# Designing a minibinder against a bacterial TPR repeat

Target, a bacterial TPR repeat: MRDDLEDLFTDGQFKLMDEEFDEAIEIFTKVLEHDHDEGKVYQARAVAYLRKGDKEAAMHDIDKAIECNPQNPRFHYHKGAILFQQEALDEAIESLSRAIDLDPSYASAYMLRGQLYERIGDEESASADLSRAMALRKEQTKASKIVDF

Starting binder: MSIIERLDQIAQEVQEVQLQAVDVNAPPEFVEEAQLAYEVVIAYAEKAIRVGVDEEKDRPVVEKLKRKLEALQEEVEELKQ

Computed backbone of the complex, before any changes:
Amino acid sequence: MRDDLEDLFTDGQFKLMDEEFDEAIEIFTKVLEHDHDEGKVYQARAVAYLRKGDKEAAMHDIDKAIECNPQNPRFHYHKGAILFQQEALDEAIESLSRAIDLDPSYASAYMLRGQLYERIGDEESASADLSRAMALRKEQTKASKIVDF
Amino acid sequence: MSIIERLDQIAQEVQEVQLQAVDVNAPPEFVEEAQLAYEVVIAYAEKAIRVGVDEEKDRPVVEKLKRKLEALQEEVEELKQ
């Protein structure tokens, strides 16, 4: 993706983080007008739609993200989050399991799947997933996140 | 501290919030919020390394990210109670 489109995408991410969902959607839509094969932009717009309460638009965009790169674990994680909000618990577990298969170190995916297992009453699976998320987070907080200064 | 060093410290502190979120079994909305904040900090730092730090442009962004971190810290602390 071109540097000017990446700057614009970054602006959209800040709007999303600030819960300015309409502005974020508008920015991501502009990016996609110029580069419609960017899965990460579809995924970000899906999250904005989900936070705004537009579950159908969120699902449409996350499916577009997966079409762009079906092996990206983040896209399957966010699909799981959308399904969780829709109360489609078995489908959400399946999607988060796909994210974990693609990246076994994805702590947030374990955490959400553990919460889903709690919701369906599978306490042993919930405990295993939450313990795995904790272990992964403890390991990940030991390292610098950015290249050496 | 340099801009890059400040961004790295913010990223580390967001990950500490994410660890605390597991410990208290934070609601999924908070899990998503913290993950997004982490991703934004990392993406901004990688861009700044690639294109070069511009103190005038980058300093207000670092301050905004610091304020977001502080909000996340307050939220996770409230969840402990």
């Amino acid at each position: 993706m071109r540097d000017d489109l990446e700057d614009l995408f970054t602006d959209g991410q800040f709007k999303l983080m600030d819960e300015e969902f309409d502005e974020a959607i508008e920015i991501f839509t502009k990016v996609l007008e110029h580069d419609h094969d960017e899965g990460k932009v579809y995924q970000a717009r899906a999250v904005a739609y989900l936070r705004k309460g537009d579950k159908e638009a969120a699902m449409h965009d996350i499916d577009k993200a997966i079409e762009c790169n079906p092996q990206n674990p983040r896209f399957h994680y966010h699909k799981g989050a959308i399904l969780f909000q829709q109360e489609a618990l078995d489908e959400a577990i399946e999607s988060l399991s796909r994210a974990i298969d693609l990246d076994p170190s994805y702590a947030s995916a374990y955490m959400l799947r553990g919460q889903l297992y709690e919701r369906i009453g599978d306490e042993e699976s919930a405990s295993a997933d939450l313990s795995r998320a904790m272990a992964l987070r403890k390991e990940q907080t030991k390292a610098s996140k950015i290249v050496d200064f | 501290m340099s801009i890059i060093e400040r961004l790295d410290q913010i990223a580390q502190e967001v990950q500490e919030v994410q660890l605390q979120a597991v410990d208290v079994n934070a609601p999924p909305e908070f899990v998503e919020e913290a993950q997004l904040a982490y991703e934004v900090v990392i993406a901004y730092a990688e861009k700044a390394i690639r294109v070069g730090v511009d103190e005038e442009k980058d300093r207000p962004v670092v301050e905004k990210l610091k304020r977001k971190l502080e909000a996340l810290q307050e939220e996770v602390e409230e969840l402990k109670q």

Every structure and binding effect described here is computed rather than measured.

## Round 1

What does P28N+L65F do to the starting binder, our first baseline?

Result: The modelled interaction gets much weaker, and the binder sits differently. Binder Pro28, in helix 2, rests against target Phe84, whereas polar Asn28 finds no lasting partner. In helix 3, Phe65 keeps leucine's contacts with target Phe14 and Met17. Either mutation could be responsible.

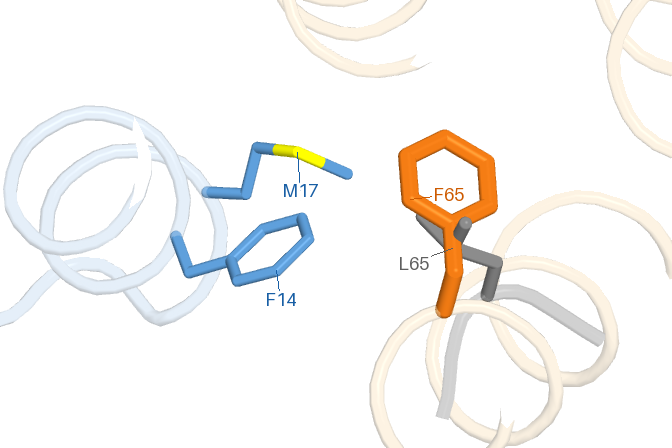
L65F beside target Phe14 and Met17, with the old side chain gray, the new one orange and target residues blue. Each close-up shows one of several predicted models, with close polar atoms joined by dashes; only those that persist from model to model count as bonds in the text.

## Round 2

Does A26L, in a binder loop, make a difference?

Result: Predicted binding is about the same, so the baseline stays. This position hydrogen-bonds to target Gln115 through its backbone, which probably explains why either side chain serves.

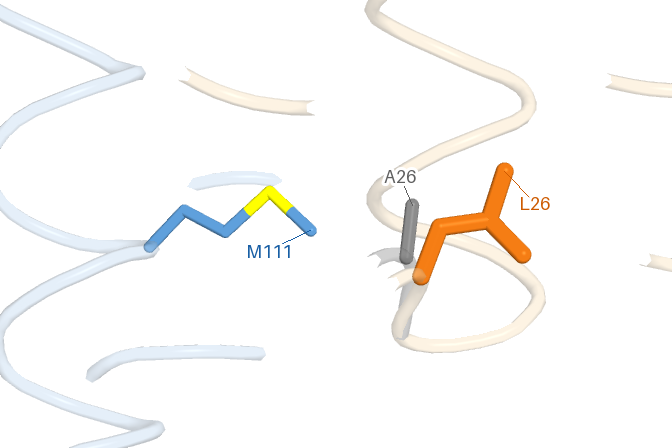
A26L near target Met111.

## Round 3

How does K64F fare in helix 3?

Result: The variant is a better predicted binder and becomes the baseline. Binder Lys64 touches target Phe14 and forms a salt bridge with Asp18. Phe64 gives up that bridge but lies against Phe14, Met17 and Asp18, suggesting that covering this largely nonpolar patch is worth more than the charge pair.

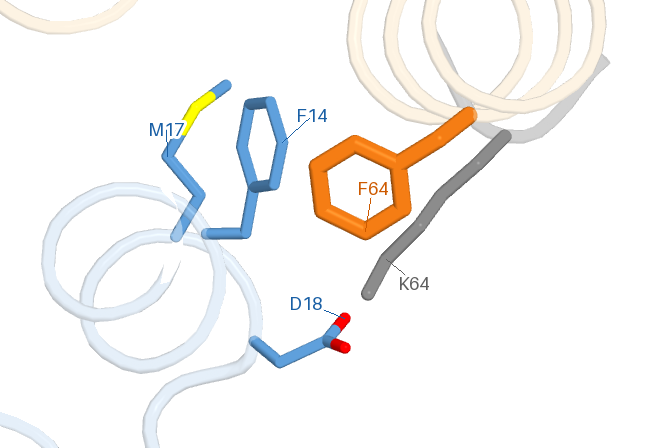
K64F with target Phe14, Met17 and Asp18.

## Round 4

What follows from L19W+V31M+R50F?

Result: The modelled interaction weakens, and the mutations are dropped. In helix 1, binder Trp19 keeps target Met134 and Arg137 but loses leucine's contacts with Lys138 and Thr141. In helix 2, Met31 trades target Met111 for Gln115, and Phe50 cannot maintain arginine's salt bridge to target Asp3. Their separate costs are unknown.

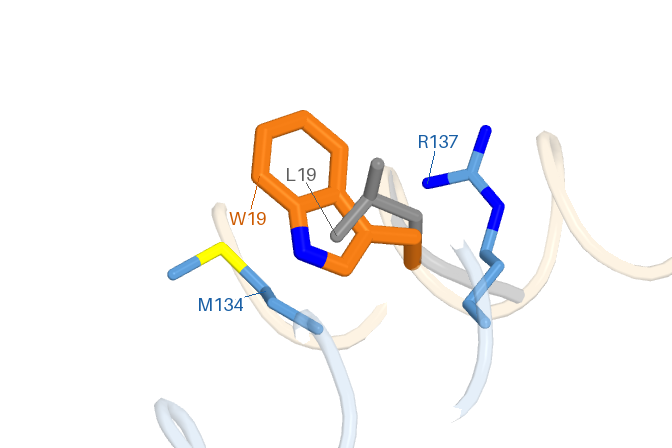
L19W with target Met134 and Arg137, the old binder overlaid on the new pose.

## Round 5

Where does Y44R+K57R+L65K lead?

Result: It gives a far poorer predicted binder, in a different pose. Binder Tyr44 lies on target Thr10 and Phe14, while Arg44 only grazes Gln140 and Ser144. Binder Arg57 loses lysine's bridge to target Asp7, and position 65 moves from target Met17 to Phe14. Added charge plausibly suits this nonpolar patch badly.

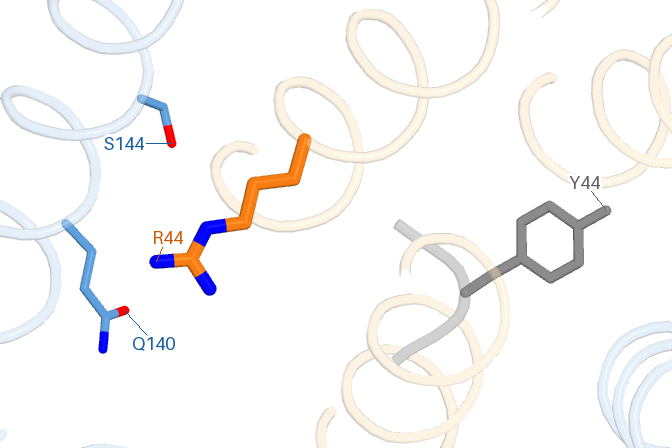
Y44R with target Gln140 and Ser144, the old binder overlaid on the new pose.

## Round 6

How do the larger side chains of Q15Y+V22M+Q35F perform?

Result: The modelled interaction gets weaker. Binder Tyr15 loses glutamine's hydrogen bond to target Lys145, and binder Phe35 loses the one to target Ser108. Binder Met22 reaches target Ala107 and Arg137 but leaves Met134. The new packing may not repay the lost polar bonds.

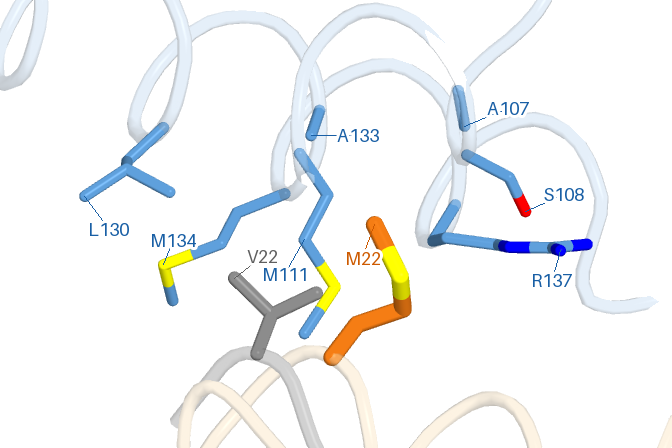
V22M among target residues including Ala107, Met111, Ala133, Met134 and Arg137.

## Round 7

What about D23E+K68W?

Result: The modelled interaction strengthens, and both mutations enter the baseline. Binder Glu23, in helix 1, touches target Met134 just as aspartate does. Trp68, in helix 3, stays on target Met17 but gives up the bridge to Asp18. Elsewhere, binder Arg50 gains a bridge to target Glu6. These contacts single out neither mutation.

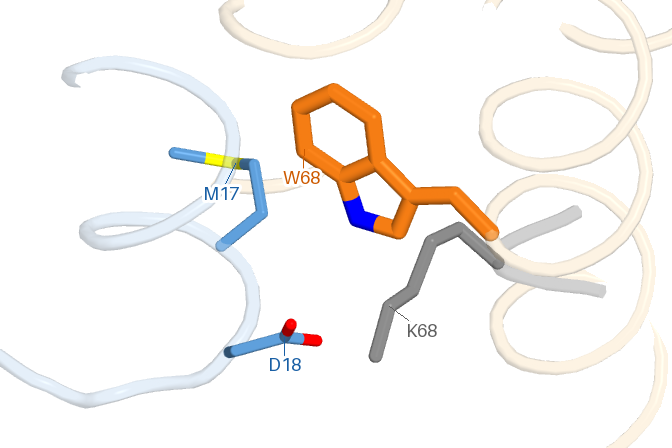
K68W with target Met17 and Asp18.

## Round 8

What happens when E39K reverses a charge in helix 2?

Result: This is a much poorer predicted binder, with no reliable placement on the target. Binder Glu39 lies against target Arg74 and hydrogen-bonds to His78 and Tyr106. Lysine cannot accept hydrogen bonds with its charged side chain, and the arginine probably repels it.

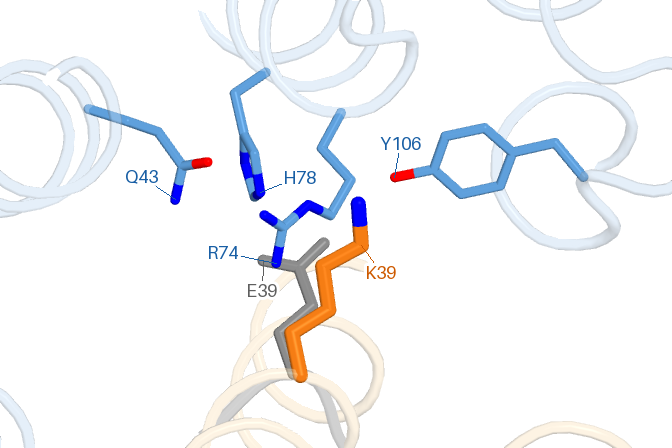
E39K overlaid on the baseline pose, near target Gln43, Arg74, His78 and Tyr106.

## Round 9

What is the effect of trimming two side chains with L7A+E39A?

Result: The modelled interaction becomes far weaker and the pose uncertain. Binder Leu7 only brushes target Ile146, so losing the polar contacts of binder Glu39 is the likelier cause, although the leucine could also support the binder's fold.

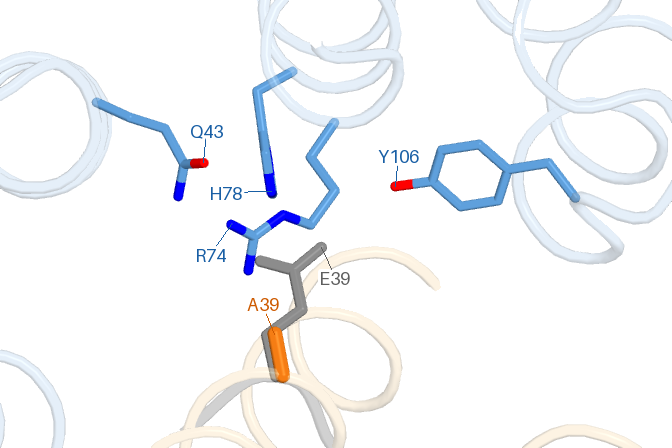
E39A overlaid on the baseline pose, near target Gln43, Arg74, His78 and Tyr106.

## Round 10

How does A21V+W68K compare with the baseline?

Result: It is a poorer predicted binder. Binder position 21 hardly reaches target Met111 with either side chain. Binder Lys68 regains its bridge to target Asp18 and hydrogen-bonds to the Met17 backbone, so these contacts do not explain the decline.

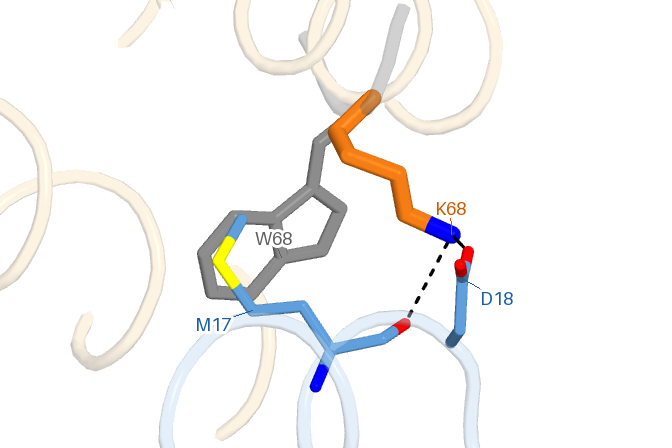
W68K with target Met17 and Asp18.

## Round 11

What do the aromatic rings of A26F+E39W bring?

Result: They bring a much weaker modelled interaction, without a dependable pose. Binder Ala26 bonds to target Gln115 through its backbone, and that position tolerates leucine. Suspicion therefore falls on binder Trp39, which puts a bulky neutral ring where a carboxylate meets target Arg74, His78 and Tyr106.

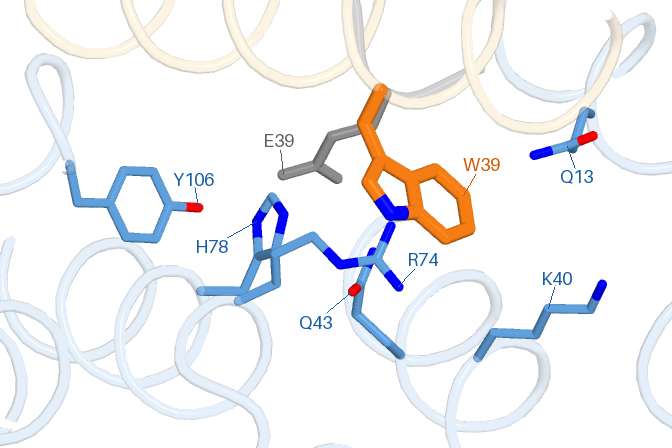
E39W overlaid on the baseline pose, with target residues including Arg74, His78 and Tyr106.

## Round 12

How does the design respond to V31Y+R67Y?

Result: It becomes a far poorer predicted binder that cannot be placed with confidence. Binder Val31 nestles against target Met111 and Leu112, whereas binder Arg67 has no regular partner. Tyrosine may simply be too large for the valine's space.

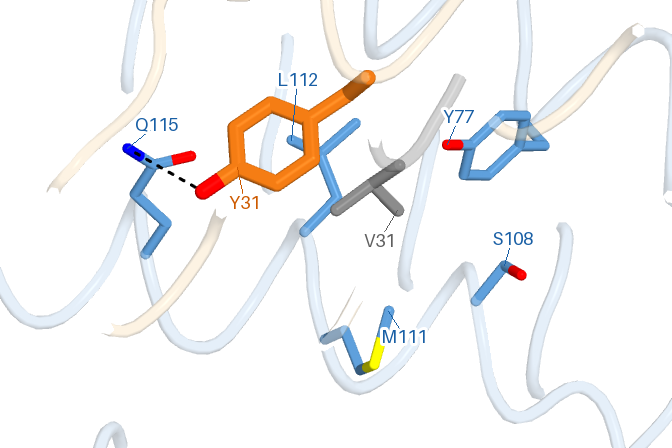
V31Y with target Tyr77, Ser108, Met111, Leu112 and Gln115.

## Round 13

What does P28T do on its own?

Result: The modelled interaction gets weaker. Binder Thr28 keeps target Phe84, adds Leu112 and hydrogen-bonds to Gln115, but binder Glu32 loses its bonds to target Tyr77 and His78. Proline's rigidity near the start of helix 2 may matter more than extra contacts.

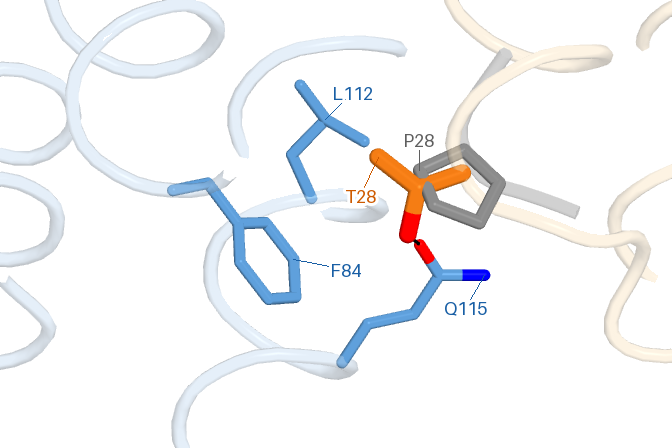
P28T with target Phe84, Leu112 and Gln115.

## Round 14

What comes of Q18W+V40L?

Result: A much poorer predicted binder emerges, with no trustworthy pose. In the baseline, binder Gln18 hydrogen-bonds to target Arg137, and binder Val40 lightly touches target Gln13. Both replacements are larger, so crowding or the loss of that bond could be at fault.

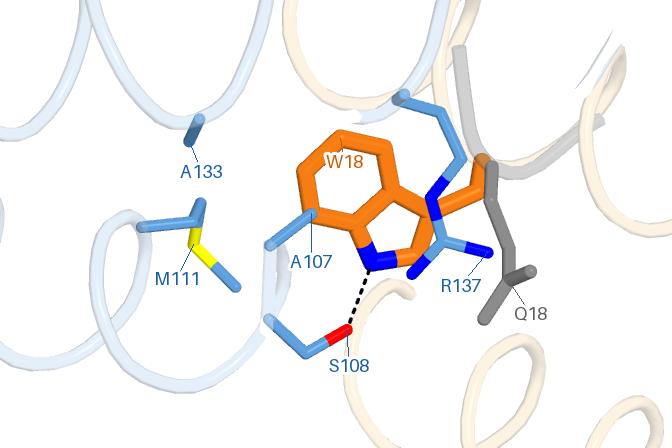
Q18W with target Ala107, Ser108, Met111, Ala133 and Arg137.

## Round 15

Does A11L in helix 1 change anything?

Result: The modelled interaction is essentially unchanged, and the baseline keeps alanine. Binder Ala11 skims target Lys145 and Ile146. Leucine makes fuller nonpolar contact with Ile146, apparently to little effect.

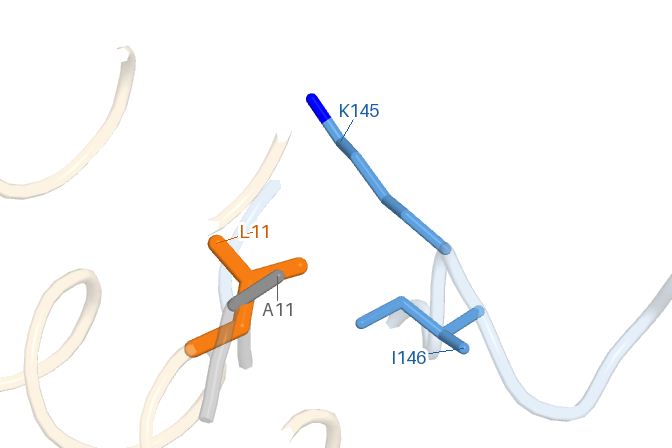
A11L with target Lys145 and Ile146.

## Round 16

How does Q15D+P28L+V51R turn out?

Result: The modelled interaction is far weaker. Binder Asp15 forms bridges to target Arg137 and Lys145, binder Leu28 extends from target Phe84 to Gln85 and Leu112, and binder Arg51 loses only valine's faint contact with target Asp3. The contacts do not account for the drop, though the proline is again missing.

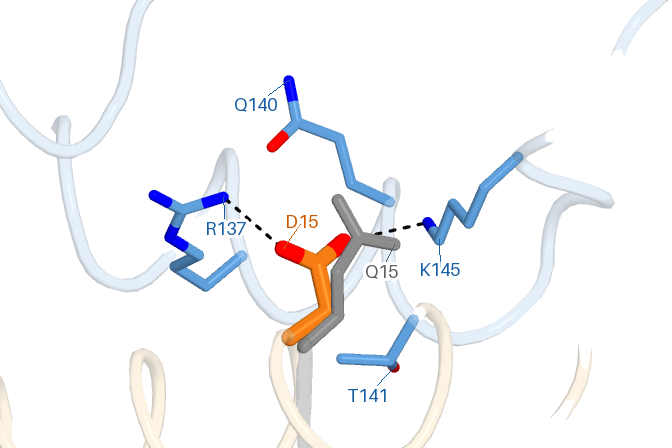
Q15D with target Arg137, Gln140, Thr141 and Lys145.

## Round 17

What do the charge changes in E33K+Q35D+W68K produce?

Result: The variant is a far better predicted binder and becomes the baseline. In helix 2, Lys33 forms a salt bridge with target Glu19, where glutamate has no steady partner, although it also sits near target Arg51. Binder Asp35 keeps the hydrogen bond to target Ser108, leaves Tyr77 and adds a bridge to Arg137. Binder Lys68 pairs with target Asp18 again.

Since W68K also appears in the poorer variant of round 10, charge matching at 33 and 35 is the likelier source of the gain, but neither mutation is tested alone.

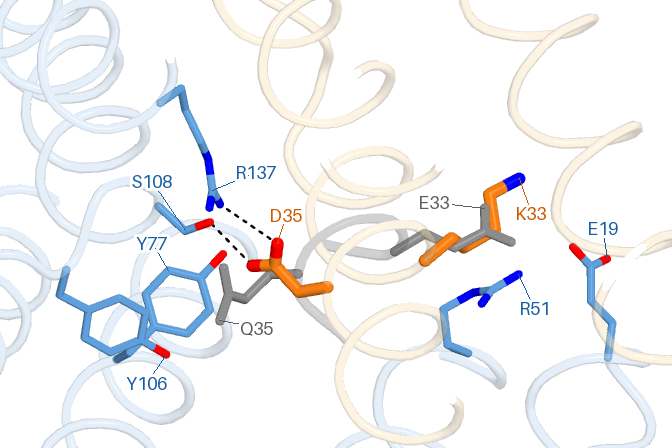
Q35D+E33K with target residues including Glu19, Arg51, Ser108 and Arg137.

## The resulting design

The best predicted binder overall carries D23E+E33K+Q35D+K64F, and its modelled interaction is far stronger than the starting design's.

Final sequence: MSIIERLDQIAQEVQEVQLQAVEVNAPPEFVEKADLAYEVVIAYAEKAIRVGVDEEKDRPVVEFLKRKLEALQEEVEELKQ

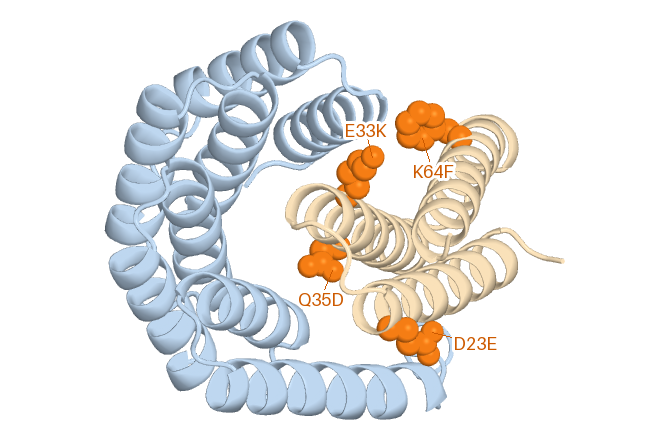
The final complex, with the target pale blue, the binder pale orange and side chains that differ from the start as orange spheres.

## What this target wants from a binder

The predictions favor matched charges along binder helix 2. The clearest case is Glu39 beside target Arg74, since every variant replacing it fares far worse. Also favored, though only tested together, are an acid at 35 facing target Ser108 and Arg137 and a base at 33 facing target Glu19. Binder Lys47 and Arg50 add bridges to target Asp7 and Asp3.

They also favor nonpolar cover for target Phe14 and Met17, supplied by binder Phe64 with Val40, Val61 and Leu65. Elsewhere, modest nonpolar side chains appear to fit: binder Pro28 on target Phe84, binder Val22 and Val31 on target Met111, and binder Leu19 along target Arg137, Lys138 and Thr141. Binder positions 11 and 26 accept alanine or leucine, while the choice at 68 remains unsettled.

The predictions argue against replacing binder Glu39 or Pro28. Less directly, through combined mutations, they also discourage bulky rings at 18, 19, 31 and 35 and positive charges at 44 and 65.